Designing a nanobody against an MmcQ/YjbR family protein

The target is an MmcQ/YjbR family DNA-binding protein from a Chloroflexota bacterium.

Target sequence: MPEFTHDPEMEPVLDNLMAGMPHVTKGKMFGYPGYKVNGKLAVGLFDVGLTAKVGAEKAQEVIGQPGVQAFEPMPGRVWKDWVHIVEDNLDDYAKHRALYEFAVQYVAENG

Starting nanobody, numbered sequentially along the chain: QVQLVESGGGLVQAGGSLRLSCAASGITEPIYIMGWYRQAPGKERELVAGIITGSGRTYYADSVKGRFTISRDNAKNTVYLQMNSLKPEDTAVYYCAALLDGSHVELYWGQGTQVTVSS

In silico complex, binder last:
Amino acid sequence: MPEFTHDPEMEPVLDNLMAGMPHVTKGKMFGYPGYKVNGKLAVGLFDVGLTAKVGAEKAQEVIGQPGVQAFEPMPGRVWKDWVHIVEDNLDDYAKHRALYEFAVQYVAENG
Amino acid sequence: QVQLVESGGGLVQAGGSLRLSCAASGITEPIYIMGWYRQAPGKERELVAGIITGSGRTYYADSVKGRFTISRDNAKNTVYLQMNSLKPEDTAVYYCAALLDGSHVELYWGQGTQVTVSS
């Protein structure tokens, strides 16, 4: 098992959330599953929870809402265009569907 | 332009060793992860080993654990793969790969270096 791996329960959650979204392709980067638009990651798994690229303006707007926090994969390095979505209950990831949809559109338009 | 240049491949007898190097250049953002994939004829490209540059955490595929060691030289943006106790099953093109830290998350790939292990 890779140490870069995610919670294995989260991959089906991600797949269900992204089912039916247009123009996405599933892929992996160093073992992390994610959904890409035009070859660029929009929504993916990381160590815990989901990440979504929504752009800096949208990220600033939503960070601090329940379950939505800044994404800092390396200490001291916040990825300003991304949000990190973490929920204790797997069913609660569906509450953020609007953010996943926003991310797909954002990456389609902005890369 | 981000470029990854592999070196160190070649032909070696089973039981032998090779050391691969991958130098990254044209870097405008820090590298988050570097590592090695391999692709044997007729097979899909598979992750072999990786290293997170900030923490130094490493990954190894089960098939190479104990035989391969990944390391890096942060000052040169260079990653190494020491391959010991090579087996014919390790025969493949080895690709360096990198993920850069920042807004655009996508894999960057080298051109590949052939490793052939004869029995």
């Amino acid at each position: 098992m890779p140490e870069f791996t995610h919670d294995p329960e989260m991959e089906p959650v991600l797949d269900n959330l992204m089912a039916g979204m247009p123009h996405v392709t599933k892929g992996k980067m160093f073992g992390y599953p994610g959904y890409k638009v035009n070859g660029k990651l929009a929504v993916g798994l990381f160590d815990v929870g989901l990440t979504a690229k929504v752009g800096a303006e949208k990220a600033q707007e939503v960070i601090g809402q329940p379950g939505v926090q800044a994404f800092e994969p390396m200490p001291g390095r916040v990825w300003k265009d991304w949000v990190h979505i973490v929920e204790d209950n797997l069913d609660d990831y569906a509450k953020h569907r609007a953010l996943y949809e926003f991310a797909v559109q954002y990456v389609a338009e902005n890369g | 332009q981000v470029q990854l240049v592999e070196s160190g491949g070649g032909l070696v007898q089973a039981g032998g060793s090779l050391r691969l190097s991958c130098a990254a250049s044209g870097i405008t953002e820090p590298i988050y992860i570097m590592g090695w994939y391999r692709q044997a004829p007729g097979k899909e490209r598979e992750l072999v080993a990786g290293i997170i540059t900030g923490s130094g955490r490493t990954y190894y595929a089960d098939s190479v654990k104990g035989r391969f060691t990944i390391s890096r030289d942060n000052a040169k943006n260079t990653v190494y793969l020491q391959m010991n106790s090579l087996k014919p099953e390790d025969t493949a093109v080895y690709y360096c790969a990198a993920l850069l830290d920042g807004s655009h998350v996508e894999l960057y790939w080298g051109q590949g270096t052939q490793v052939t292990v004869s029995s």

All structures and effects on binding described here are computed estimates, and none has been tested by experiment.

1. What do G50L and Y59P, both in CDR2, do to the starting design? The pair is predicted to be neutral, so the starting design remains the incumbent. L50 reaches target F4 and F30, while P59 keeps the tyrosine's contact with target F4 but gives up P2. Binder I33 and I52 also lose target F4 as other contacts form, so gains and losses may cancel.

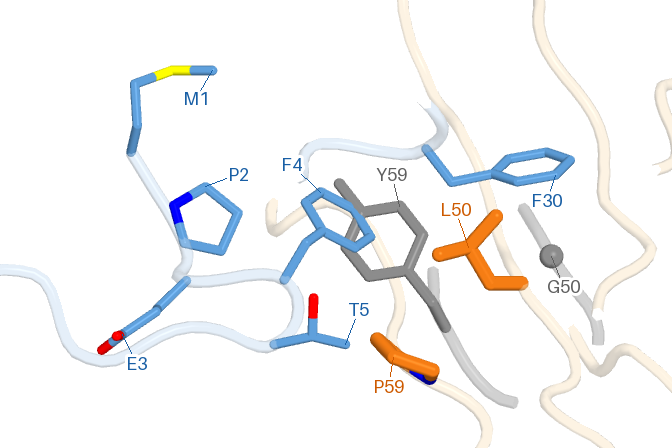
G50L and Y59P near target P2, F4 and F30, with old side chains in gray, new ones in orange and target residues in blue. These views use one predicted model apiece and draw its polar contacts as dashes; a bond that most other predictions lack is treated as absent in the text.

2. How does a candidate with I52R and T58P in CDR2 fare? The modelled interface improves, and both edits are carried forward. Like isoleucine, R52 lies against target F4, but it adds packing with target F46, a hydrogen bond to target Y32 and a salt bridge to D47. Arginine's long stem and charged tip seem suited to this aromatic and acidic patch. Where threonine made little contact, P58 meets target M1 and forms a backbone hydrogen bond with F4. Either edit could supply the benefit.

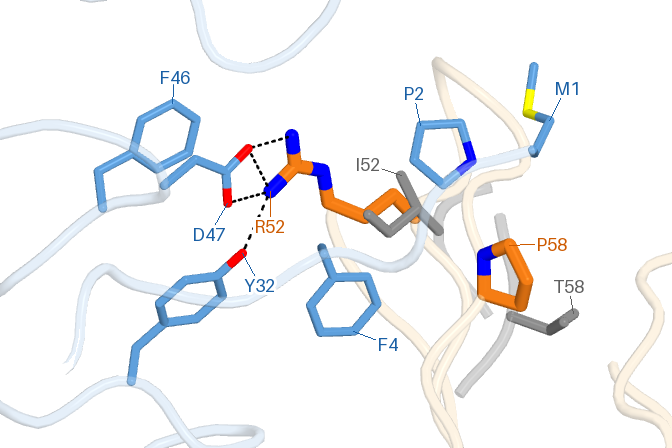
I52R and T58P with target M1, F4, Y32, F46 and D47.

3. What follows from Y32Q and I33Q in CDR1, G50I in CDR2 and L99V in CDR3? The set is predicted to be strongly deleterious, and the candidate cannot be placed reliably on the target. In the incumbent, binder Y32 covers target P73, M74 and W79, I33 meets F4 and F30, and L99 meets M29 and F30. Polar glutamines and a shorter valine may serve these nonpolar surfaces poorly, though added bulk at position 50 could also contribute.

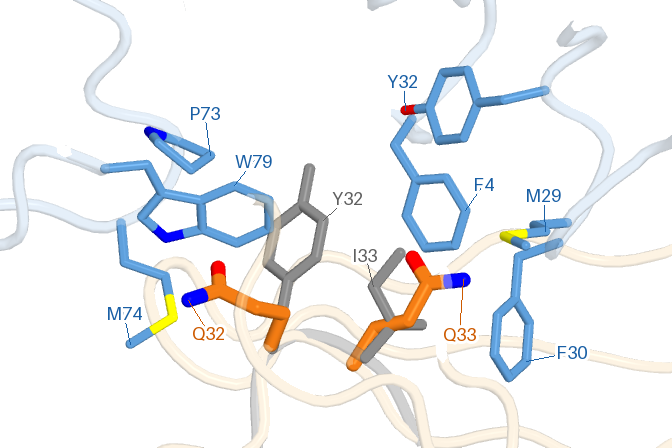
Y32Q and I33Q laid onto the incumbent's pose, near target F4, F30, P73, M74 and W79.

4. What if CDR2 takes R57F and P58K? The modelled interface deteriorates. Binder R57 rests on target M1 and F4, bonds to the P2 backbone and pairs with D47, whereas F57 only lies against target E3. K58 loses proline's contact with target M1 and the backbone bond to F4. Both edits appear to loosen the modelled hold on the target's N-terminus.

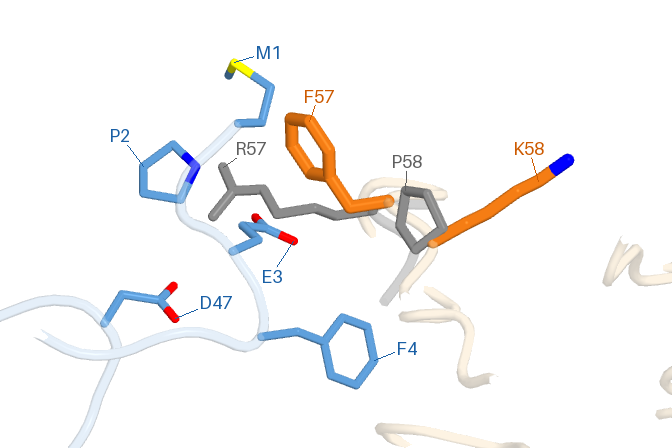
R57F and P58K beside target M1 to F4 and D47.

5. How do I33T in CDR1 and R52W in CDR2 compare with the incumbent? They are predicted to be highly deleterious, leaving no dependable binding geometry. Threonine offers less nonpolar surface than isoleucine to target F4 and F30, and bulky, neutral tryptophan cannot reproduce arginine's salt bridge to target D47. Either change could be responsible.

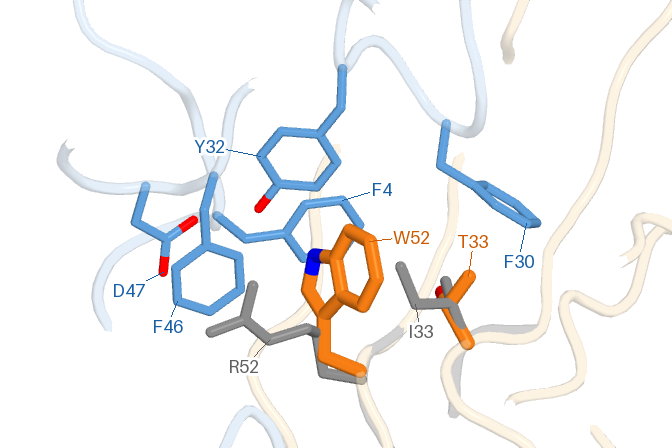
I33T and R52W with target F4, F30, Y32, F46 and D47.

6. What is the effect of Y32F in CDR1 with H104N in CDR3? The pair is predicted to be beneficial, and this candidate becomes the incumbent. F32 keeps the ring's contacts with target P73, M74 and W79 and adds F46, suggesting that this nonpolar patch has no need of the hydroxyl. Position 104 only grazes target K40 and K53 before and after, but nearby binder D101 gains packing with target R77, and S103 gains contacts with target D81 and W82. The credit cannot be divided between the edits.

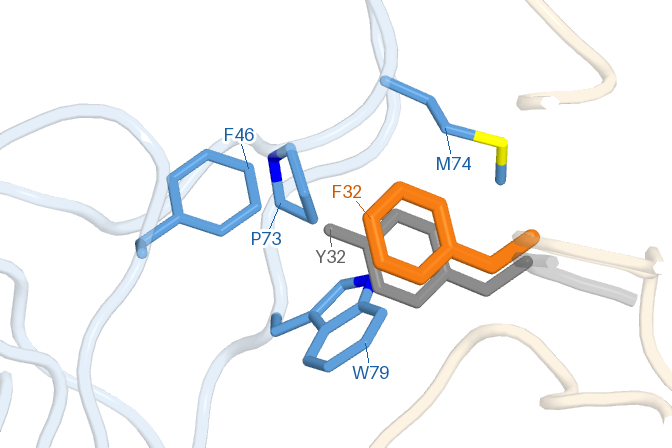
Y32F among target F46, P73, M74 and W79.

7. What happens with M34F in CDR1, G54L and Y59M in CDR2, and V105A in CDR3? The modelled interface improves, and all four edits join the incumbent. L54 puts a nonpolar side chain on target M74, where glycine had no steady contact. M59 stays on target F4, and F34, like methionine, hardly reaches target F30. The smaller A105 keeps target M29, L41 and W82 but releases W79, while binder N104 gains a hydrogen bond to target K53. Some contacts go, including binder R57's salt bridge to target D47. The new leucine contact is a plausible contributor, though it is not tested alone.

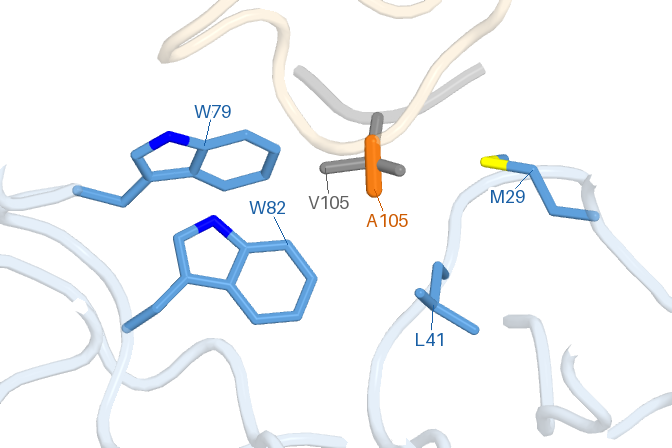
V105A with target M29, L41, W79 and W82.

8. Where do S55T and G56I in CDR2 lead when combined with A97L and L100D in CDR3? The modelled interface deteriorates sharply. I56 gains packing with target P2, E3 and F4, and L97 with F30, while positions 55 and 100 stay peripheral. However, binder Y37 loses its packing with target F30, L54 leaves M74, and R57 loses its bond to P2. The larger side chains may make their contacts by displacing more useful ones.

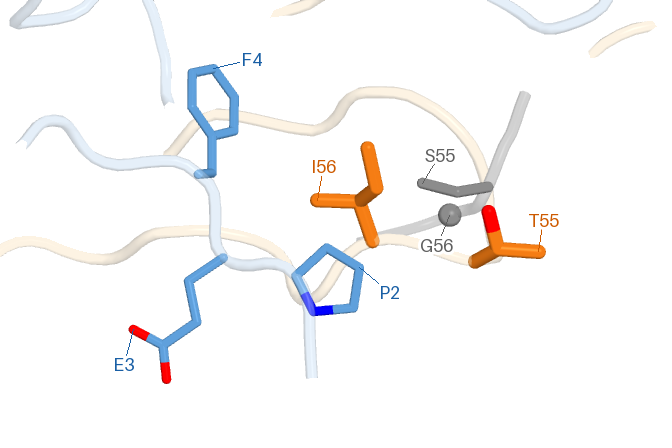
G56I and S55T near target P2, E3 and F4, with the old binder laid onto the new pose.

9. What comes of F32M, I51V, R57E and L107H, spread over all three CDRs? Together they are predicted to be strongly deleterious. M32 trades target F46 for W79, while V51 and H107 keep much the same contacts as before. E57 loses arginine's packing and hydrogen bonds along target M1 to F4, and binder P58, Y60 and K65 lose polar links to that stretch too. A negative charge near target E3 and D47 is one likely cause.

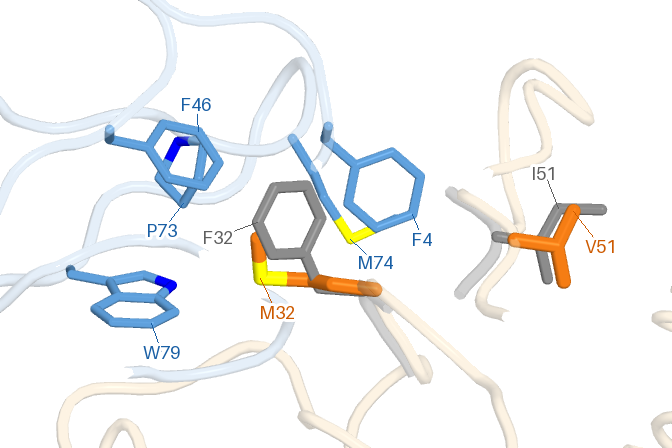
F32M and I51V with target F4, F46, P73, M74 and W79.

10. How does the design respond to G35D in CDR1 and L107I in CDR3? The prediction is severely deleterious, with no trustworthy placement of the binder. G35 sits at the edge of target F30, so aspartate may force charge and bulk against that ring. L107 rests on target M29 and F30, where isoleucine's different branching might also fit less well.

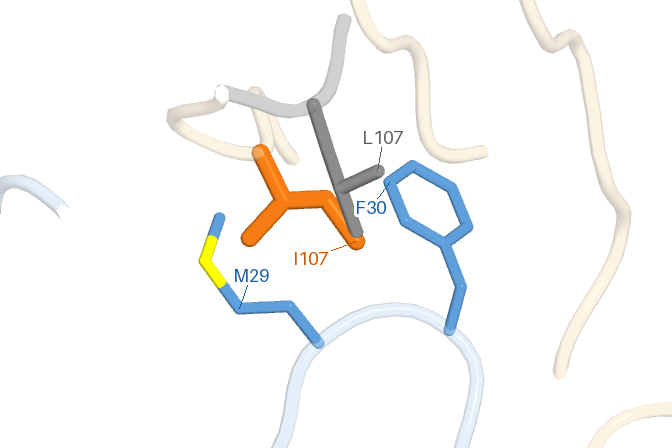
L107I beside target M29 and F30.

11. What about P58I in CDR2 with G102M in CDR3? These edits are predicted to be deleterious. M102 adds packing with target R77 and W79, and I58 preserves the backbone bond to target F4. Yet binder positions 57 and 58 both leave target M1, and hydrogen bonds from R57 to target P2 and from Y60 to target E3 disappear. Proline's rigid ring may help to arrange its neighbours.

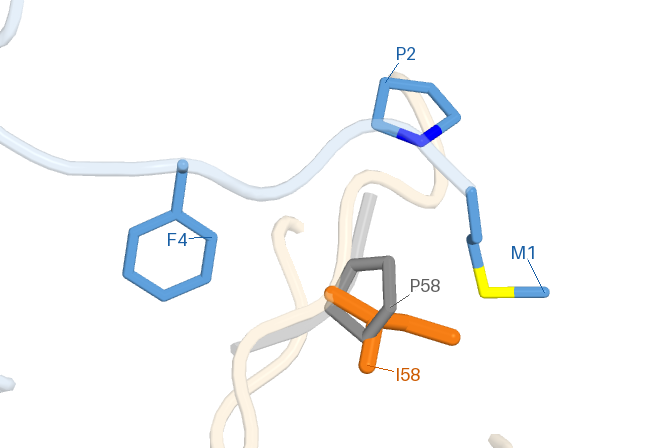
P58I with target M1, P2 and F4.

12. What results from restoring starting residues through R52I, P58T, M59Y and A105V? The modelled interface deteriorates greatly. In CDR3, V105 regains target W79 and adds a backbone bond to L41, though it leaves M29. In CDR2, Y59 stays on target F4, but I52 loses target Y32, F46 and D47 while picking up M74, and T58 loses target M1 and the backbone bond to F4. The CDR2 losses probably dominate.

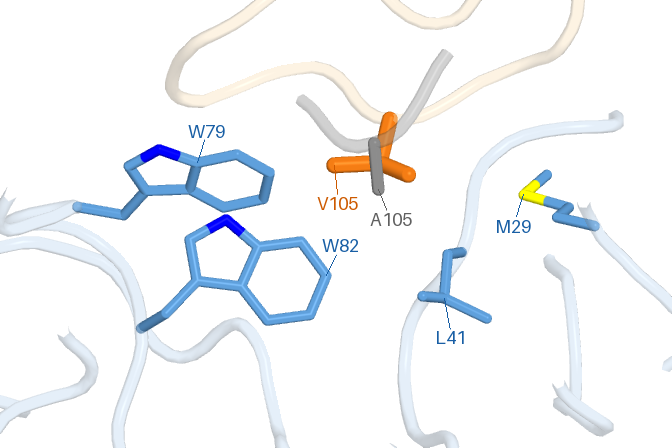
A105V among target M29, L41, W79 and W82.

13. Do F32Y in CDR1 and L54I in CDR2 make a difference? They do, and it is predicted to be deleterious. Binder Y32 contacts target W79 in place of F46, while I54 still meets target M74. This agrees with candidate 6 in suggesting a preference for phenylalanine at position 32, although the altered shape at 54 may also matter.

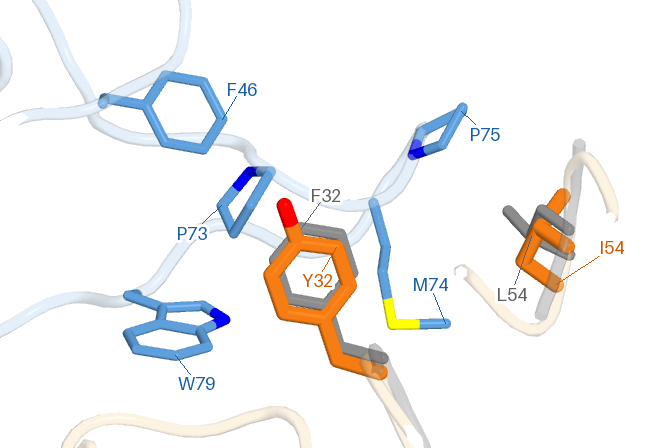
F32Y and L54I near target F46, P73, M74 and W79.

14. What do the CDR2 reversions R52I and M59Y do on their own? Even with P58 retained, the modelled interface deteriorates markedly. I52 lies along target P2, E3 and F4 without arginine's links to target Y32, F46 and D47, and binder R57 loses its bonds to the target backbone. Since tyrosine at 59 still meets target F4 and is present in earlier incumbents, losing R52 is the likelier cause.

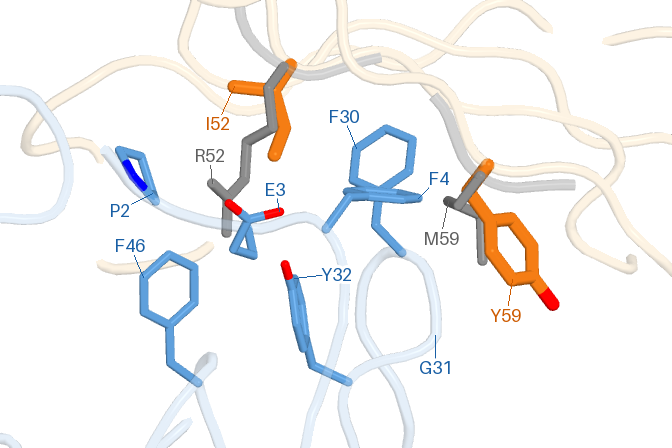
R52I and M59Y with target P2, E3, F4, Y32 and F46.

15. How does a candidate carrying F34L in CDR1 and P58L in CDR2 turn out? The combination is predicted to be deleterious. Position 34 remains marginal to target F30. L58 keeps target M1 and the backbone bond to F4, and even adds one to P2. As in candidate 11, however, binder R57 loses target M1 and P2, and Y60 loses its bond to E3, again hinting that proline supports the surrounding segment.

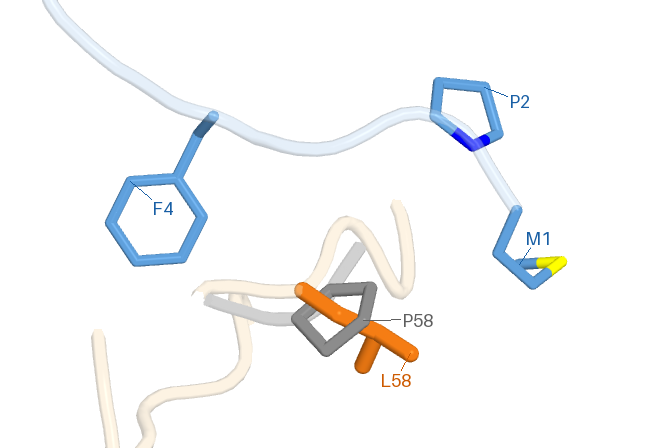
P58L beside target M1, P2 and F4.

16. What happens when I33Y in CDR1 accompanies P58V in CDR2? The pair is predicted to be highly deleterious, and no reliable complex emerges. Tyrosine may be too large for isoleucine's place against target F4 and F30, while valine removes proline's backbone restraint beside target M1. There are no dependable new contacts to check either explanation.

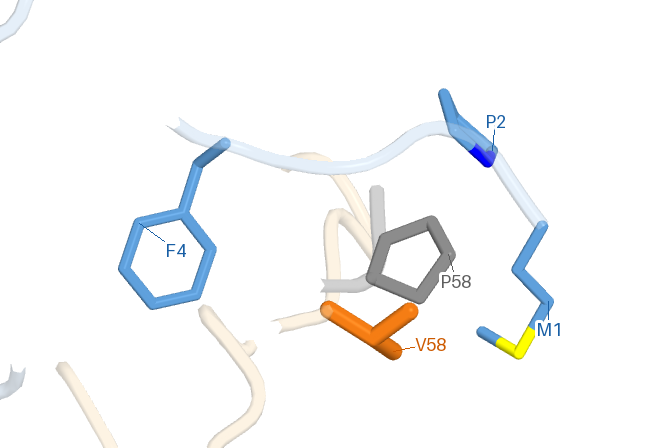
P58V near target M1, P2 and F4.

17. What do I51T and G56K bring to CDR2? The modelled interface deteriorates. T51, like isoleucine, scarcely meets target F4. K56 forms a salt bridge to target D47 that glycine cannot make, but neighbouring R57 loses its packing with target F4 and its bonds to P2 and E3. As in candidate 8, a side chain at position 56 may disturb a loop shape that glycine allows.

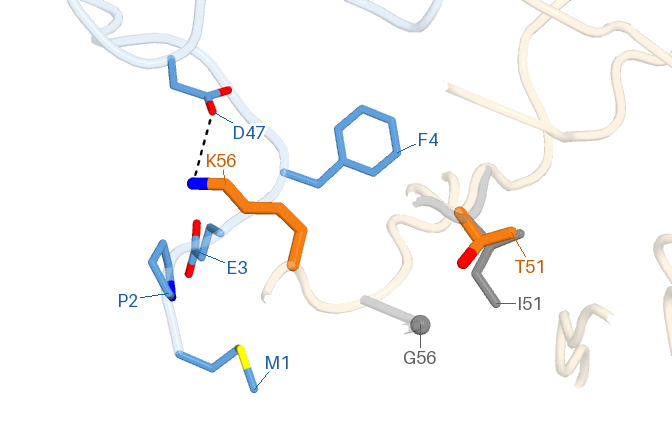
G56K and I51T near target M1 to F4 and D47, with the old binder laid onto the new pose.

The best design overall is candidate 7, which carries Y32F, M34F, I52R, G54L, T58P, Y59M, H104N and V105A. Its modelled interface is greatly improved over the start and is predicted with confidence.

Final sequence: QVQLVESGGGLVQAGGSLRLSCAASGITEPIFIFGWYRQAPGKERELVAGIRTLSGRPMYADSVKGRFTISRDNAKNTVYLQMNSLKPEDTAVYYCAALLDGSNAELYWGQGTQVTVSS

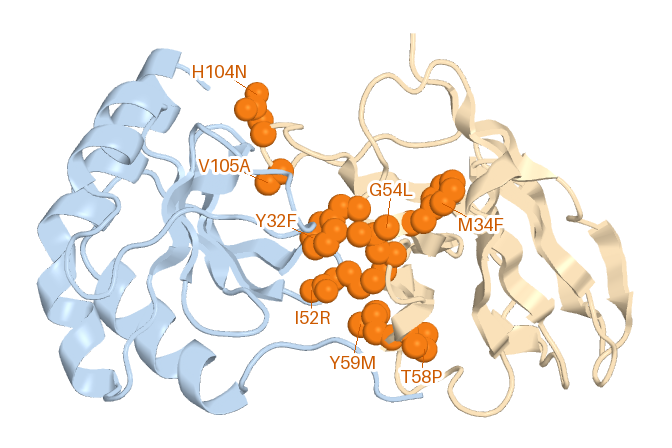
The whole final complex, with the target in pale blue, the binder in pale orange and side chains that differ from the start as orange spheres.

Against this target, the predictions favor a CDR2 that holds the N-terminal stretch and the patch beside it. Arginine at binder position 52 combines packing on target F4 and F46 with polar bonds to target Y32 and D47. Binder R57 and P58 follow target M1 to F4, supported by M59 on F4 and by framework Y60 and K65 at E3.

They also favor nonpolar side chains of fitting size: phenylalanine at binder 32 for target F46, P73 and M74, leucine at 54 for M74, and isoleucine at 33 for F4 and F30. Binder Y37, L47 and L107 surround target F30, while L99 and A105 cover target M29. Alongside these, the acidic binder residues D101 and E106 pair with target R77 and K40, although neither is varied here.

Because the edits come in groups, the cautions are inferences. The predictions argue against replacing binder R52, R57 or P58, putting polar or bulky residues at 33, adding charge at 35, or giving position 56 a side chain. They favor preserving the network around the target's N-terminus over gaining a new contact at its expense.